# Substitutions in a minibinder against NuoE

The target is bacterial NADH-quinone oxidoreductase subunit NuoE.

Target sequence: MIIDQEIRAKMDKLREHLPTEQSLLLPLLHAMQAKEGWISTEAMREAATYLQLAPARVQEVVSFYTMYNRKPVGKKHVQVCTNVACFLRGADKLVTGLEERLGIHCGQTTKDGKYTLTEVECLAACGTAPVMQVNDDYYENLDENSVNTIMDKLDSELRHG

Starting binder sequence: QTREARLARRLGRQGRRALERAKANPGDPENAELIRDVKLVAEYLRSISPRYDEFYREVLAYQ

Structure prediction before any mutation:
């Protein structure tokens, strides 16, 4: 069961400040993704049962908000912002460099399960473009050198962990 | 900045874009569903920071 005691306790606290059970859907999905890495069909069914919502409503919300992973992701989920501001500052070249380094295309996971590379429209950091997010960490004002330095660090973390 | 704060900002940007789309296209039949989804994010964001109170009021005022 994905919705464990810790998640239920968090929802109970939020319930004091939110108007309806449906209002808990986003924080619930967020907590479930933090635990499991993605939102599976089973996660959506469990959320629907917990909040007494139609499964179709849960699926619609998960599909509407781009931050929810609908497929399993690698140990490091690299999200590169390619909106207009990032594109004008060279994000397309950074994406190409990452695809070459990892041996995959955007949307794919490396065979060893270490990395998933994803393009996203907005990481809410447009003032510091180019930007990428790796799991919960933001990396801003990127160029080819800083991306390579970050990727070297991530490679080392995955070898030691 | 916390992990939750960064995710909240992503939701807020997406919610703001959706609200502005609805305002720019009055009478679009998709607006009712769009605003229902924006209301969910506005309710959540308000619960985590008062910085989203104005956004929340703006969403509630939308007809």
């Amino acid at each position: 069961m994905i919705i464990d005691q810790e998640i239920r306790a968090k929802m109970d606290k939020l319930r004091e400040h939110l108007p309806t059970e449906q209002s808990l859907l986003l924080p619930l999905l967020h907590a479930m993704q933090a635990k499991e890495g993605w939102i599976s069909t089973e996660a959506m069914r469990e959320a629907a049962t917990y909040l007494q919502l139609a499964p179709a409503r849960v699926q619609e919300v998960v599909s509407f908000y781009t931050m929810y992973n609908r497929k399993p992701v690698g140990k490091k989920h690299v999200q590169v912002c390619t909106n207009v501001a990032c594109f004008l500052r060279g994000a397309d070249k950074l994406v190409t460099g990452l695809e070459e380094r990892l041996g995959i295309h955007c949307g794919q996971t490396t065979k060893d399960g270490k990395y998933t590379l994803t393009e996203v429209e907005c990481l809410a950091a447009c003032g510091t473009a180019p930007v990428m997010q790796v799991n919960d960490d933001y990396y801003e004002n990127l160029d080819e050198n800083s991306v390579n330095t970050i990727m070297d660090k991530l490679d080392s973390e995955l070898r030691h962990g | 900045q916390t992990r939750e704060a960064r995710l909240a900002r992503r939701l807020g940007r997406q919610g703001r874009r959706a609200l502005e789309r609805a305002k720019a296209n009055p009478g679009d039949p998709e607006n009712a569903e769009l605003i229902r989804d924006v209301k969910l994010v506005a309710e959540y964001l308000r619960s985590i920071s008062p910085r989203y109170d104005e956004f929340y009021r703006e969403v509630l005022a939308y007809q």

Nothing here was measured in an experiment: the structures and all effects on binding are a model's predictions.

## R13H

R13, in the binder's first helix, rests against the target's C122 and A124. What happens when histidine takes its place?

The modelled interaction gets stronger, and this mutant becomes the current lead. H13 keeps only the contact with C122. A compact, mostly neutral ring may suit this target loop better than a long cation, though the contacts alone do not explain the gain.

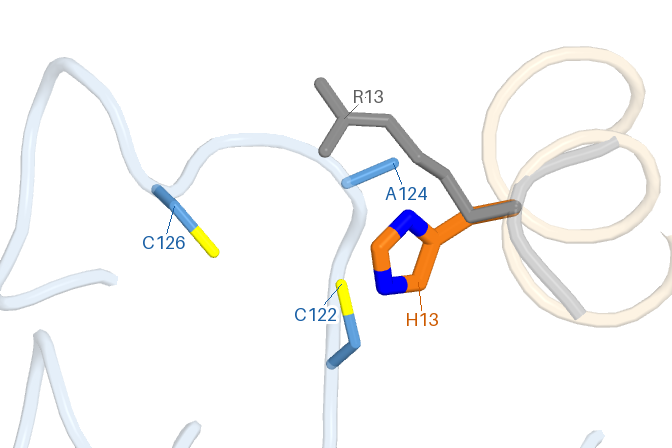
R13H beside target residues C122, A124 and C126, with the old side chain in gray, the new one in orange and the target's residues in blue. Throughout, dashed lines are the polar contacts of just the one model drawn; the text goes by what most predictions agree on, which may be fewer bonds.

## R9V

One turn earlier, the binder's R9 only grazes target A124. How does valine fare there?

The mutant is expected to be a weaker binder, so R9 stays. V9 does settle against A124, while binder R10 trades its hydrogen bond to target Q79 for one to the backbone of C122. That shift, or valine's modest helix propensity, may outweigh the added packing.

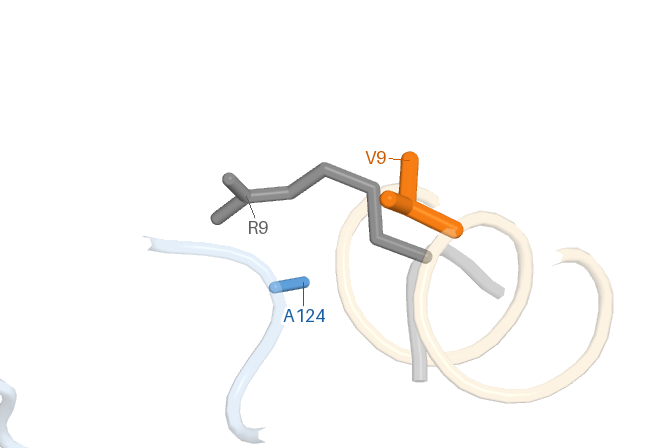
R9V next to target A124.

## Y44R

In the binder's second helix, Y44 lies against target P27. What does exchanging its aromatic ring for arginine do?

It weakens the modelled interaction, and the substitution is dropped. R44 still reaches P27, so the difference probably lies in the kind of contact: a flexible, charged chain covers a proline less well than a flat ring does.

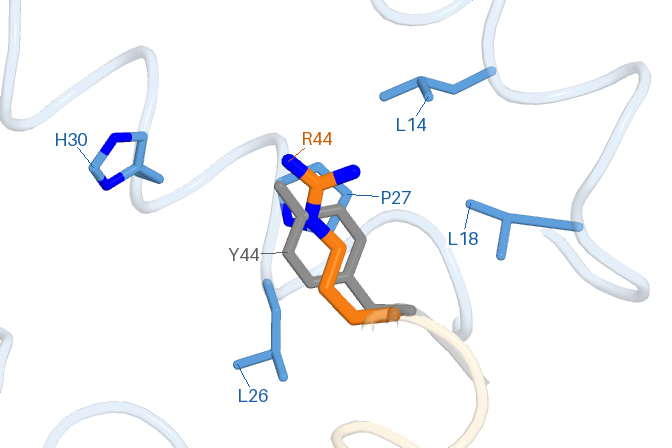
Y44R among target residues L18, L26, P27 and H30.

## D37W

Binder D37, also in the second helix, forms a salt bridge with target R57, sits near the like-charged E60, touches F64 and Y65, and hydrogen-bonds to Y65 through its backbone. What if it becomes tryptophan?

A weaker binder is expected, and the current lead stands. W37 spreads over target R57, E60, V61, F64 and Y65, but the salt bridge and hydrogen bond are gone, and binder R36 and L40 lose their packing against R57 and V61. The bulk seems a poor trade for aspartate's polar fit.

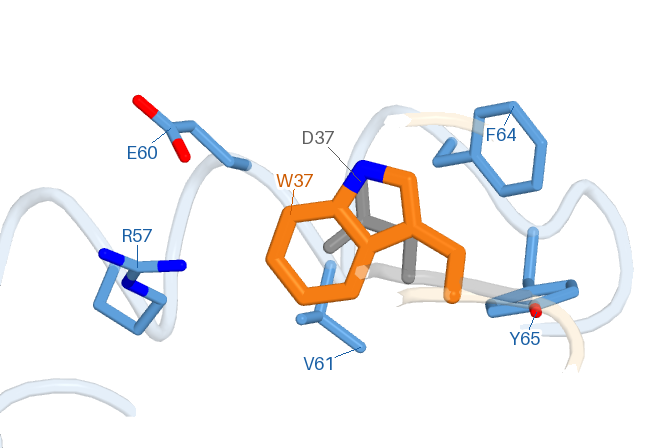
D37W with target residues R57, E60, V61, F64 and Y65.

## R36A/D37Y

Binder R36 leans on target R57 despite their shared charge, while D37 pairs with that same arginine. What comes of putting alanine at 36 and tyrosine at 37?

The modelled interaction gets far weaker, and neither substitution is kept. The model cannot place this binder reliably, so there are no new contacts to interpret. Losing the aspartate is a plausible cause, but the two effects cannot be separated.

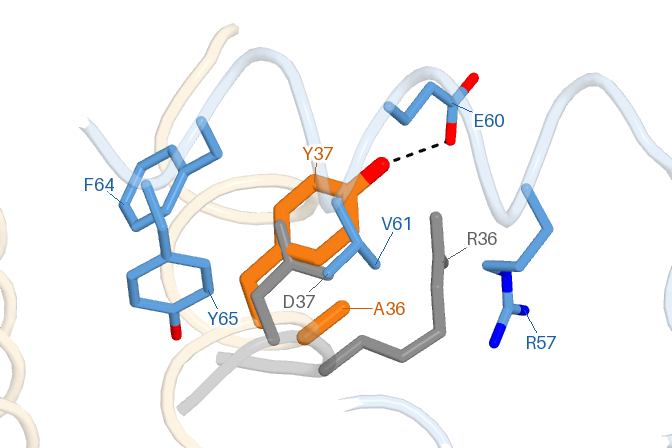
R36A/D37Y near target residues R57, E60, F64 and Y65.

## Y44W

Binder Y44 still has target P27 as its partner. How does tryptophan behave in this position?

This mutant is expected to be a far stronger binder, and it takes over as the current lead, carrying R13H along. W44 holds P27 and also reaches target L26 and H30, while binder R36 stops packing against R57. The broad indole probably covers a stretch of target helix that tyrosine only partly spans.

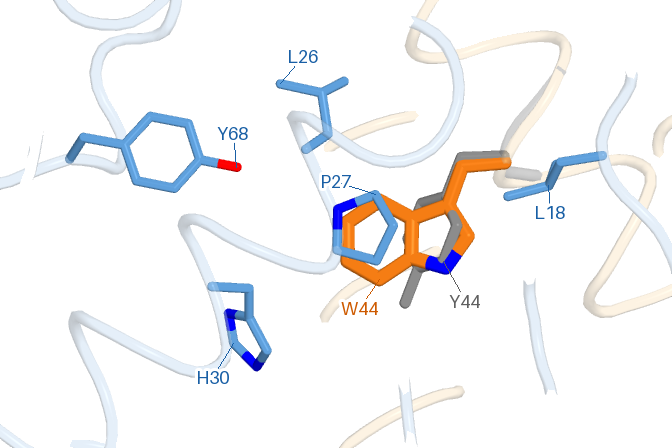
Y44W amid target residues L26, P27, H30 and Y68.

## Q14S

Q14, in the binder's first helix, hydrogen-bonds to the backbone of target F64 and touches Y65. What is the effect of serine, a shorter polar residue?

The modelled interaction weakens, so Q14 remains. S14 finds no lasting partner, and a new hydrogen bond from binder R9 to the backbone of target A124 does not compensate. Serine is probably too short to cross the gap.

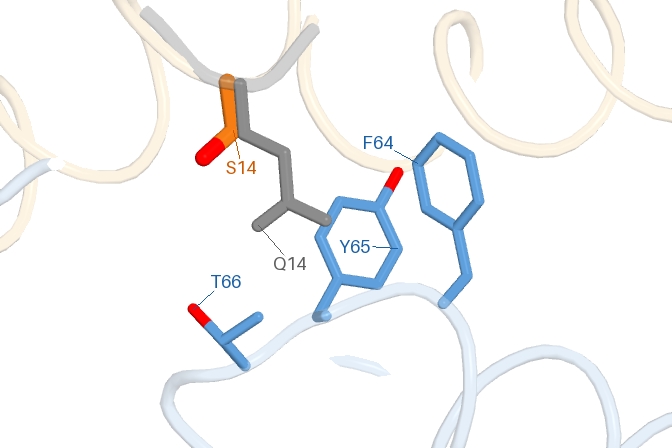
Q14S opposite target residues F64, Y65 and T66.

## R10L/D37K

Binder R10 lies along target M67 and L123 and hydrogen-bonds to Q79 and Q133, while binder D37 pairs with target R57. Where do leucine at 10 and lysine at 37 take the design?

They give a far weaker modelled interaction and are discarded. L10 touches only L123. K37 meets target E60 and F64 but cannot pair with R57, and binder Q14 moves from F64 and Y65 to T66. Lost polar contacts on both helices may contribute, in shares this mutant alone cannot reveal.

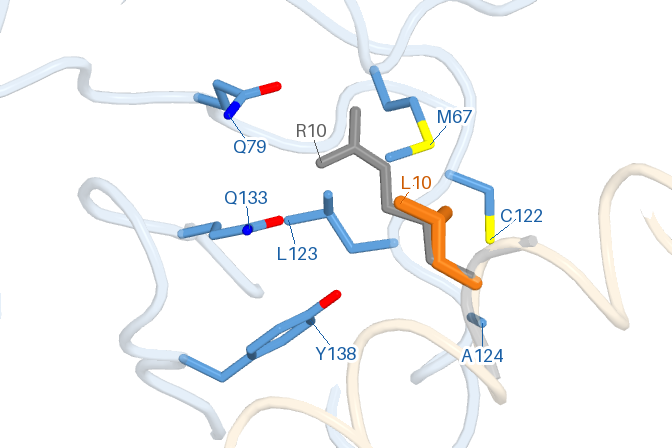
R10L with target residues M67, Q79, L123 and Q133.

## R10K/R17K

Binder R10 bonds to target Q79 and Q133, and binder R17 now has a salt bridge to target E121. Does it matter if both become lysine?

Predicted binding is about the same, and the current lead keeps its arginines. Both lysines merely brush the target. Meanwhile binder R6 gains a salt bridge to target E140, and binder R3 loses one to D136. Positive charge may count for more here than any particular hydrogen bond.

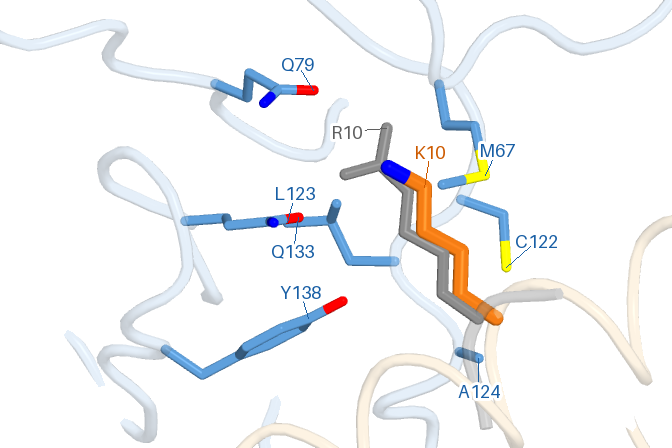
R10K near target residues M67, Q79, L123 and Q133.

## D37P

Binder D37 addresses target R57 with its side chain and Y65 with its backbone. What does proline do here?

The result is expected to be a much weaker binder and is set aside. P37 retains the F64 contact and the bond to Y65, but the R57 salt bridge disappears. Binder R36 pairs with target E60 as binder E33 leaves it. Proline probably adds helix strain to the cost of losing the charge.

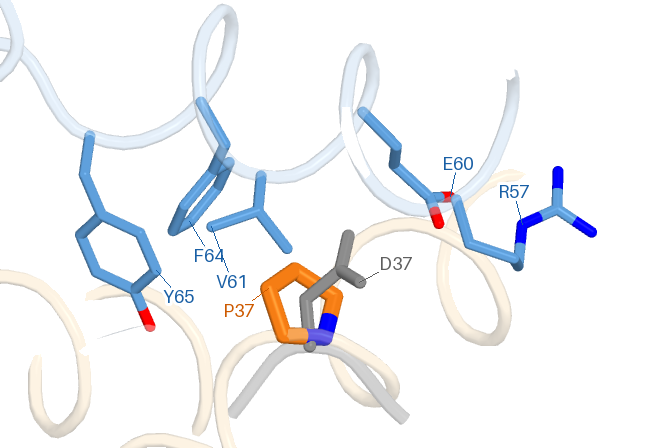
D37P facing target residues R57, E60, F64 and Y65.

## R9Y

Binder R9 has just a glancing contact with target A124. What changes with tyrosine?

The modelled interaction hardly moves, and R9 is retained. Y9 rests on A124, as valine did in an earlier lead. Since neither helps, extra packing at this spot appears to be worth little.

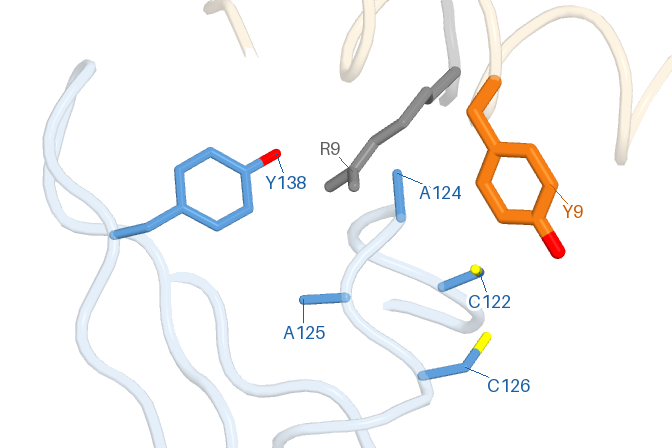
R9Y beside target residues C122, A124, A125 and Y138.

## R10L

Binder R10 contacts target M67, L123, Q79 and Q133. What does leucine do on its own, with D37 in place?

The modelled interaction gets weaker, so R10 stays. L10 touches L123 and A124 but gives up M67 and both hydrogen bonds, and binder Q14 again shifts to target T66. Given that lysine was tolerated, the site probably prefers a long, positive side chain. The loss is smaller than with R10L/D37K, suggesting that D37K did harm of its own.

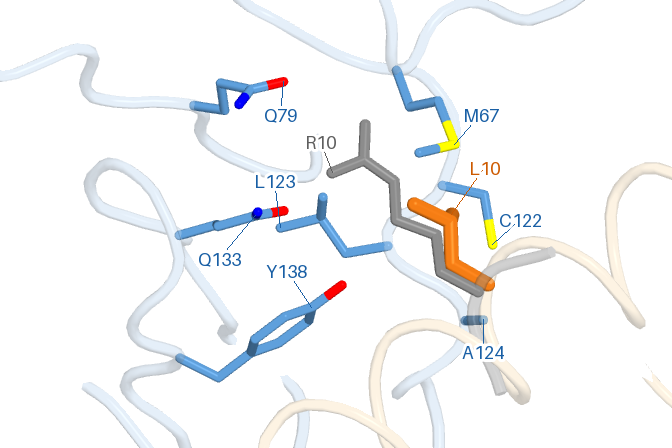
R10L among target residues M67, Q79, L123, A124 and Q133.

## D37H

Binder D37 sits between its salt-bridge partner, target R57, and the acidic E60. How does histidine suit those mixed surroundings?

Weaker binding is predicted, and the aspartate is kept. H37 touches target E60, V61, F64 and Y65 and preserves the backbone hydrogen bond, but loses R57. Binder L40 also parts from V61, as it did with W37. Once more, a ring seems unable to replace a small acid.

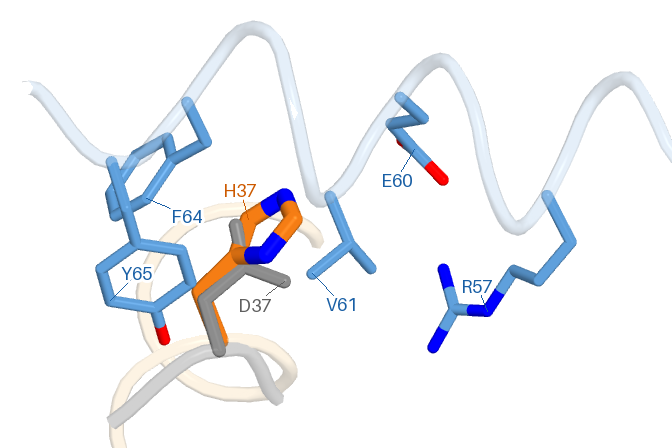
D37H with target residues R57, E60, V61, F64 and Y65.

## E4S

E4, near the start of the binder's first helix, has no persistent contact with the target. What follows from making it serine?

The modelled interaction is essentially unchanged, as is the current lead. S4 finds no regular partner either, which suggests that this position lies outside the working interface.

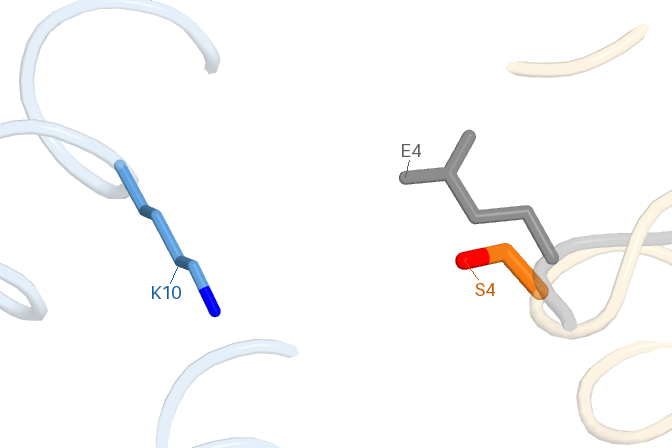
E4S and target K10.

## E4Q

And if the same unengaged binder E4 becomes glutamine, keeping its length without its charge?

Expected binding again stays level, and E4 remains. Q4 makes no stable contact. Binder R6 picks up target E140 while binder R3 loses its salt bridge to D136, an exchange that appears to cost nothing overall.

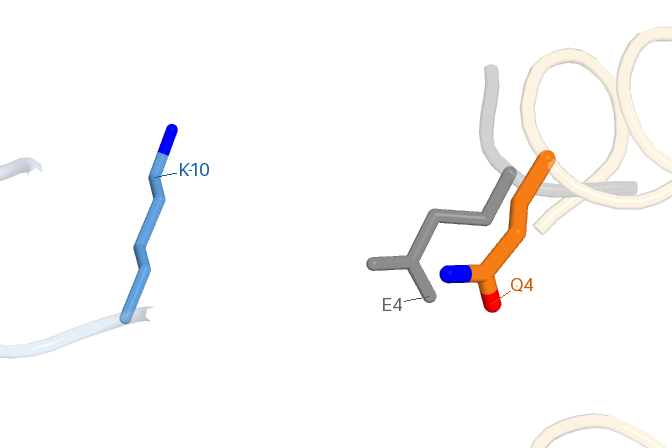
E4Q and target K10.

## Q14E/S47V

Binder Q14 engages target F64 and Y65, and S47, in the binder's second helix, touches target L18. What do glutamate at 14 and valine at 47 do together?

The modelled interaction gets stronger, and both substitutions enter the current lead. E14 hydrogen-bonds to the backbone and side chain of target T66, and V47 contacts H17 as well as L18. Binder R6, R9 and R10 gain polar contacts to target E140, A124 and T66, respectively. Better hydrogen bonding, added nonpolar packing or both could be responsible, since neither substitution is tested alone.

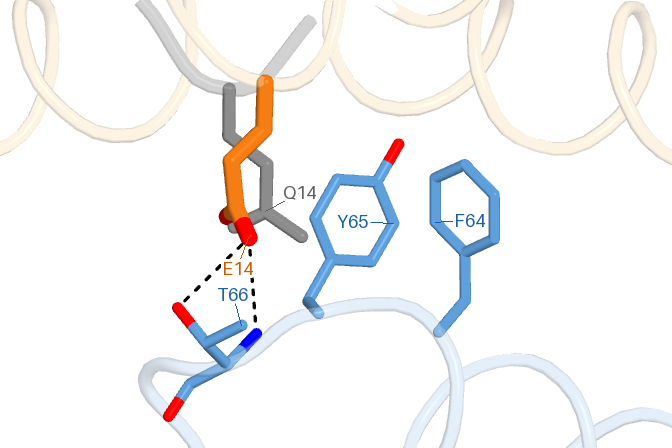
Q14E opposite target residues F64, Y65 and T66.

## V47K

The binder's new V47 sits against target H17 and L18. How does lysine compare?

This mutant is expected to be a far weaker binder, so valine stays. K47 keeps both contacts and even adds a hydrogen bond to the backbone of H17, so the contacts do not account for the drop. One possibility is the cost of drawing a charge out of water beside a leucine.

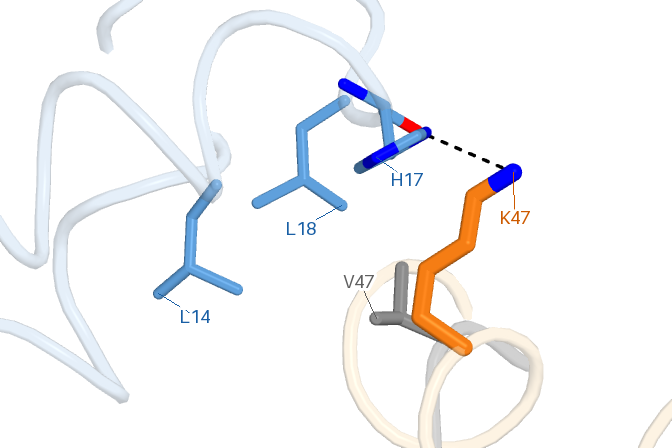
V47K next to target residues L14, H17 and L18.

## R36Y/V47Y

Binder R36 lies near the like-charged target R57, and binder V47 covers H17 and L18. What happens with tyrosine at both positions?

The modelled interaction holds about steady, and the pair is not adopted. Y36 hydrogen-bonds to target Q22 and touches R57 and V61, while Y47 extends to L14. However, binder D37 loses its salt bridge to R57, and binder H13 leaves A124. The gains and losses may cancel.

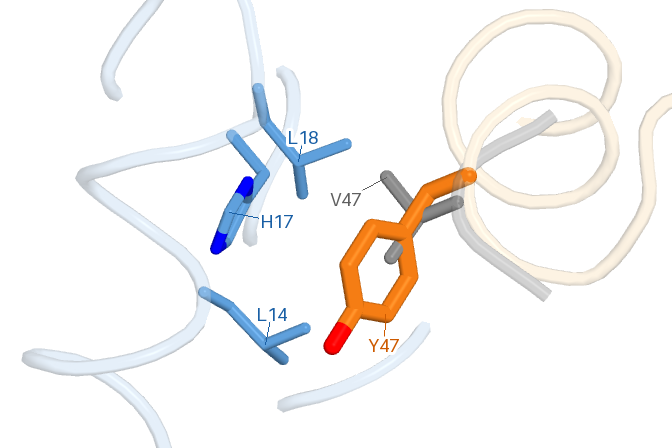
V47Y beside target residues L14, H17 and L18.

## R3K

Binder R3 now touches target D136 and forms a salt bridge with D137. What difference does lysine make?

No appreciable difference in binding is predicted, and R3 is kept. K3 loses the D136 contact but maintains the salt bridge, so a positive charge may be all this position needs.

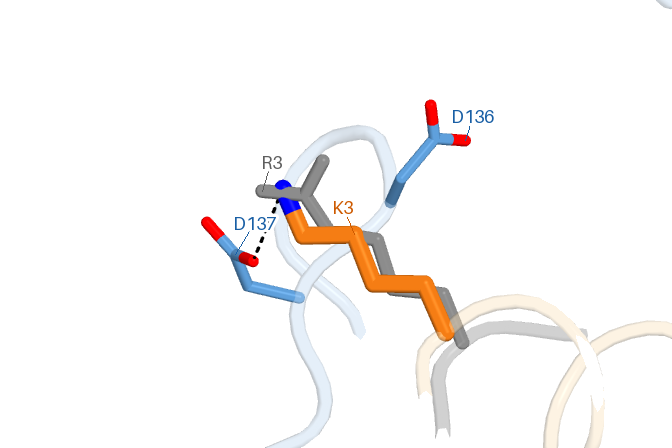
R3K with target residues D136 and D137.

## R13H/Q14E/Y44W/S47V

The best design overall carries R13H/Q14E/Y44W/S47V. It is expected to be a far stronger binder than the starting design, and its interface is modelled with confidence.

Final binder sequence: QTREARLARRLGHEGRRALERAKANPGDPENAELIRDVKLVAEWLRVISPRYDEFYREVLAYQ

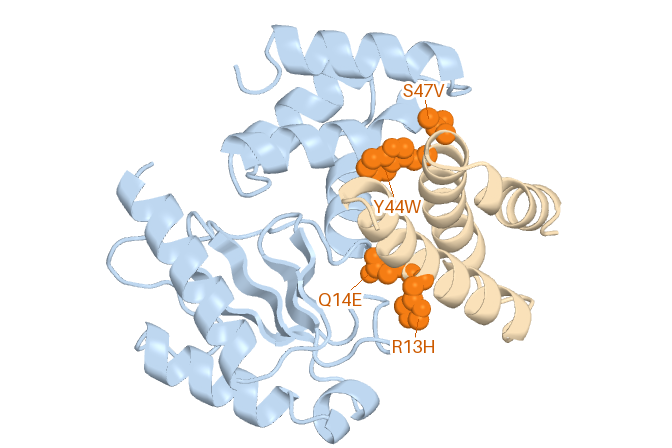
The whole final complex, with the target in pale blue, the binder in pale orange and the side chains of R13H/Q14E/Y44W/S47V as orange spheres.

What, then, does NuoE want from a binder? On the binder's second helix, the predictions favor a large aromatic at 44, where tryptophan across target L26, P27 and H30 gives the clearest gain from one substitution. They favor aspartate at 37, facing target R57, and an uncharged side chain such as valine at 47, against H17 and L18. Binder L34, L40 and V41, with L7 and L11 on the first helix, supply nonpolar contacts whose importance is untested.

On the first helix, the predictions favor a long, positive residue at 10, histidine over arginine at 13, and a polar side chain at 14 long enough to reach the target's F64 to T66 stretch. Binder positions 3 and 4 tolerate the substitutions tried.

The predictions argue against rings, proline or lysine at 37, a positive charge at 44 or 47, leucine at 10, serine at 14 and valine at 9. Several of these add contacts and still weaken the modelled interaction, so the chemistry of a side chain appears to matter more than how much of the target it touches.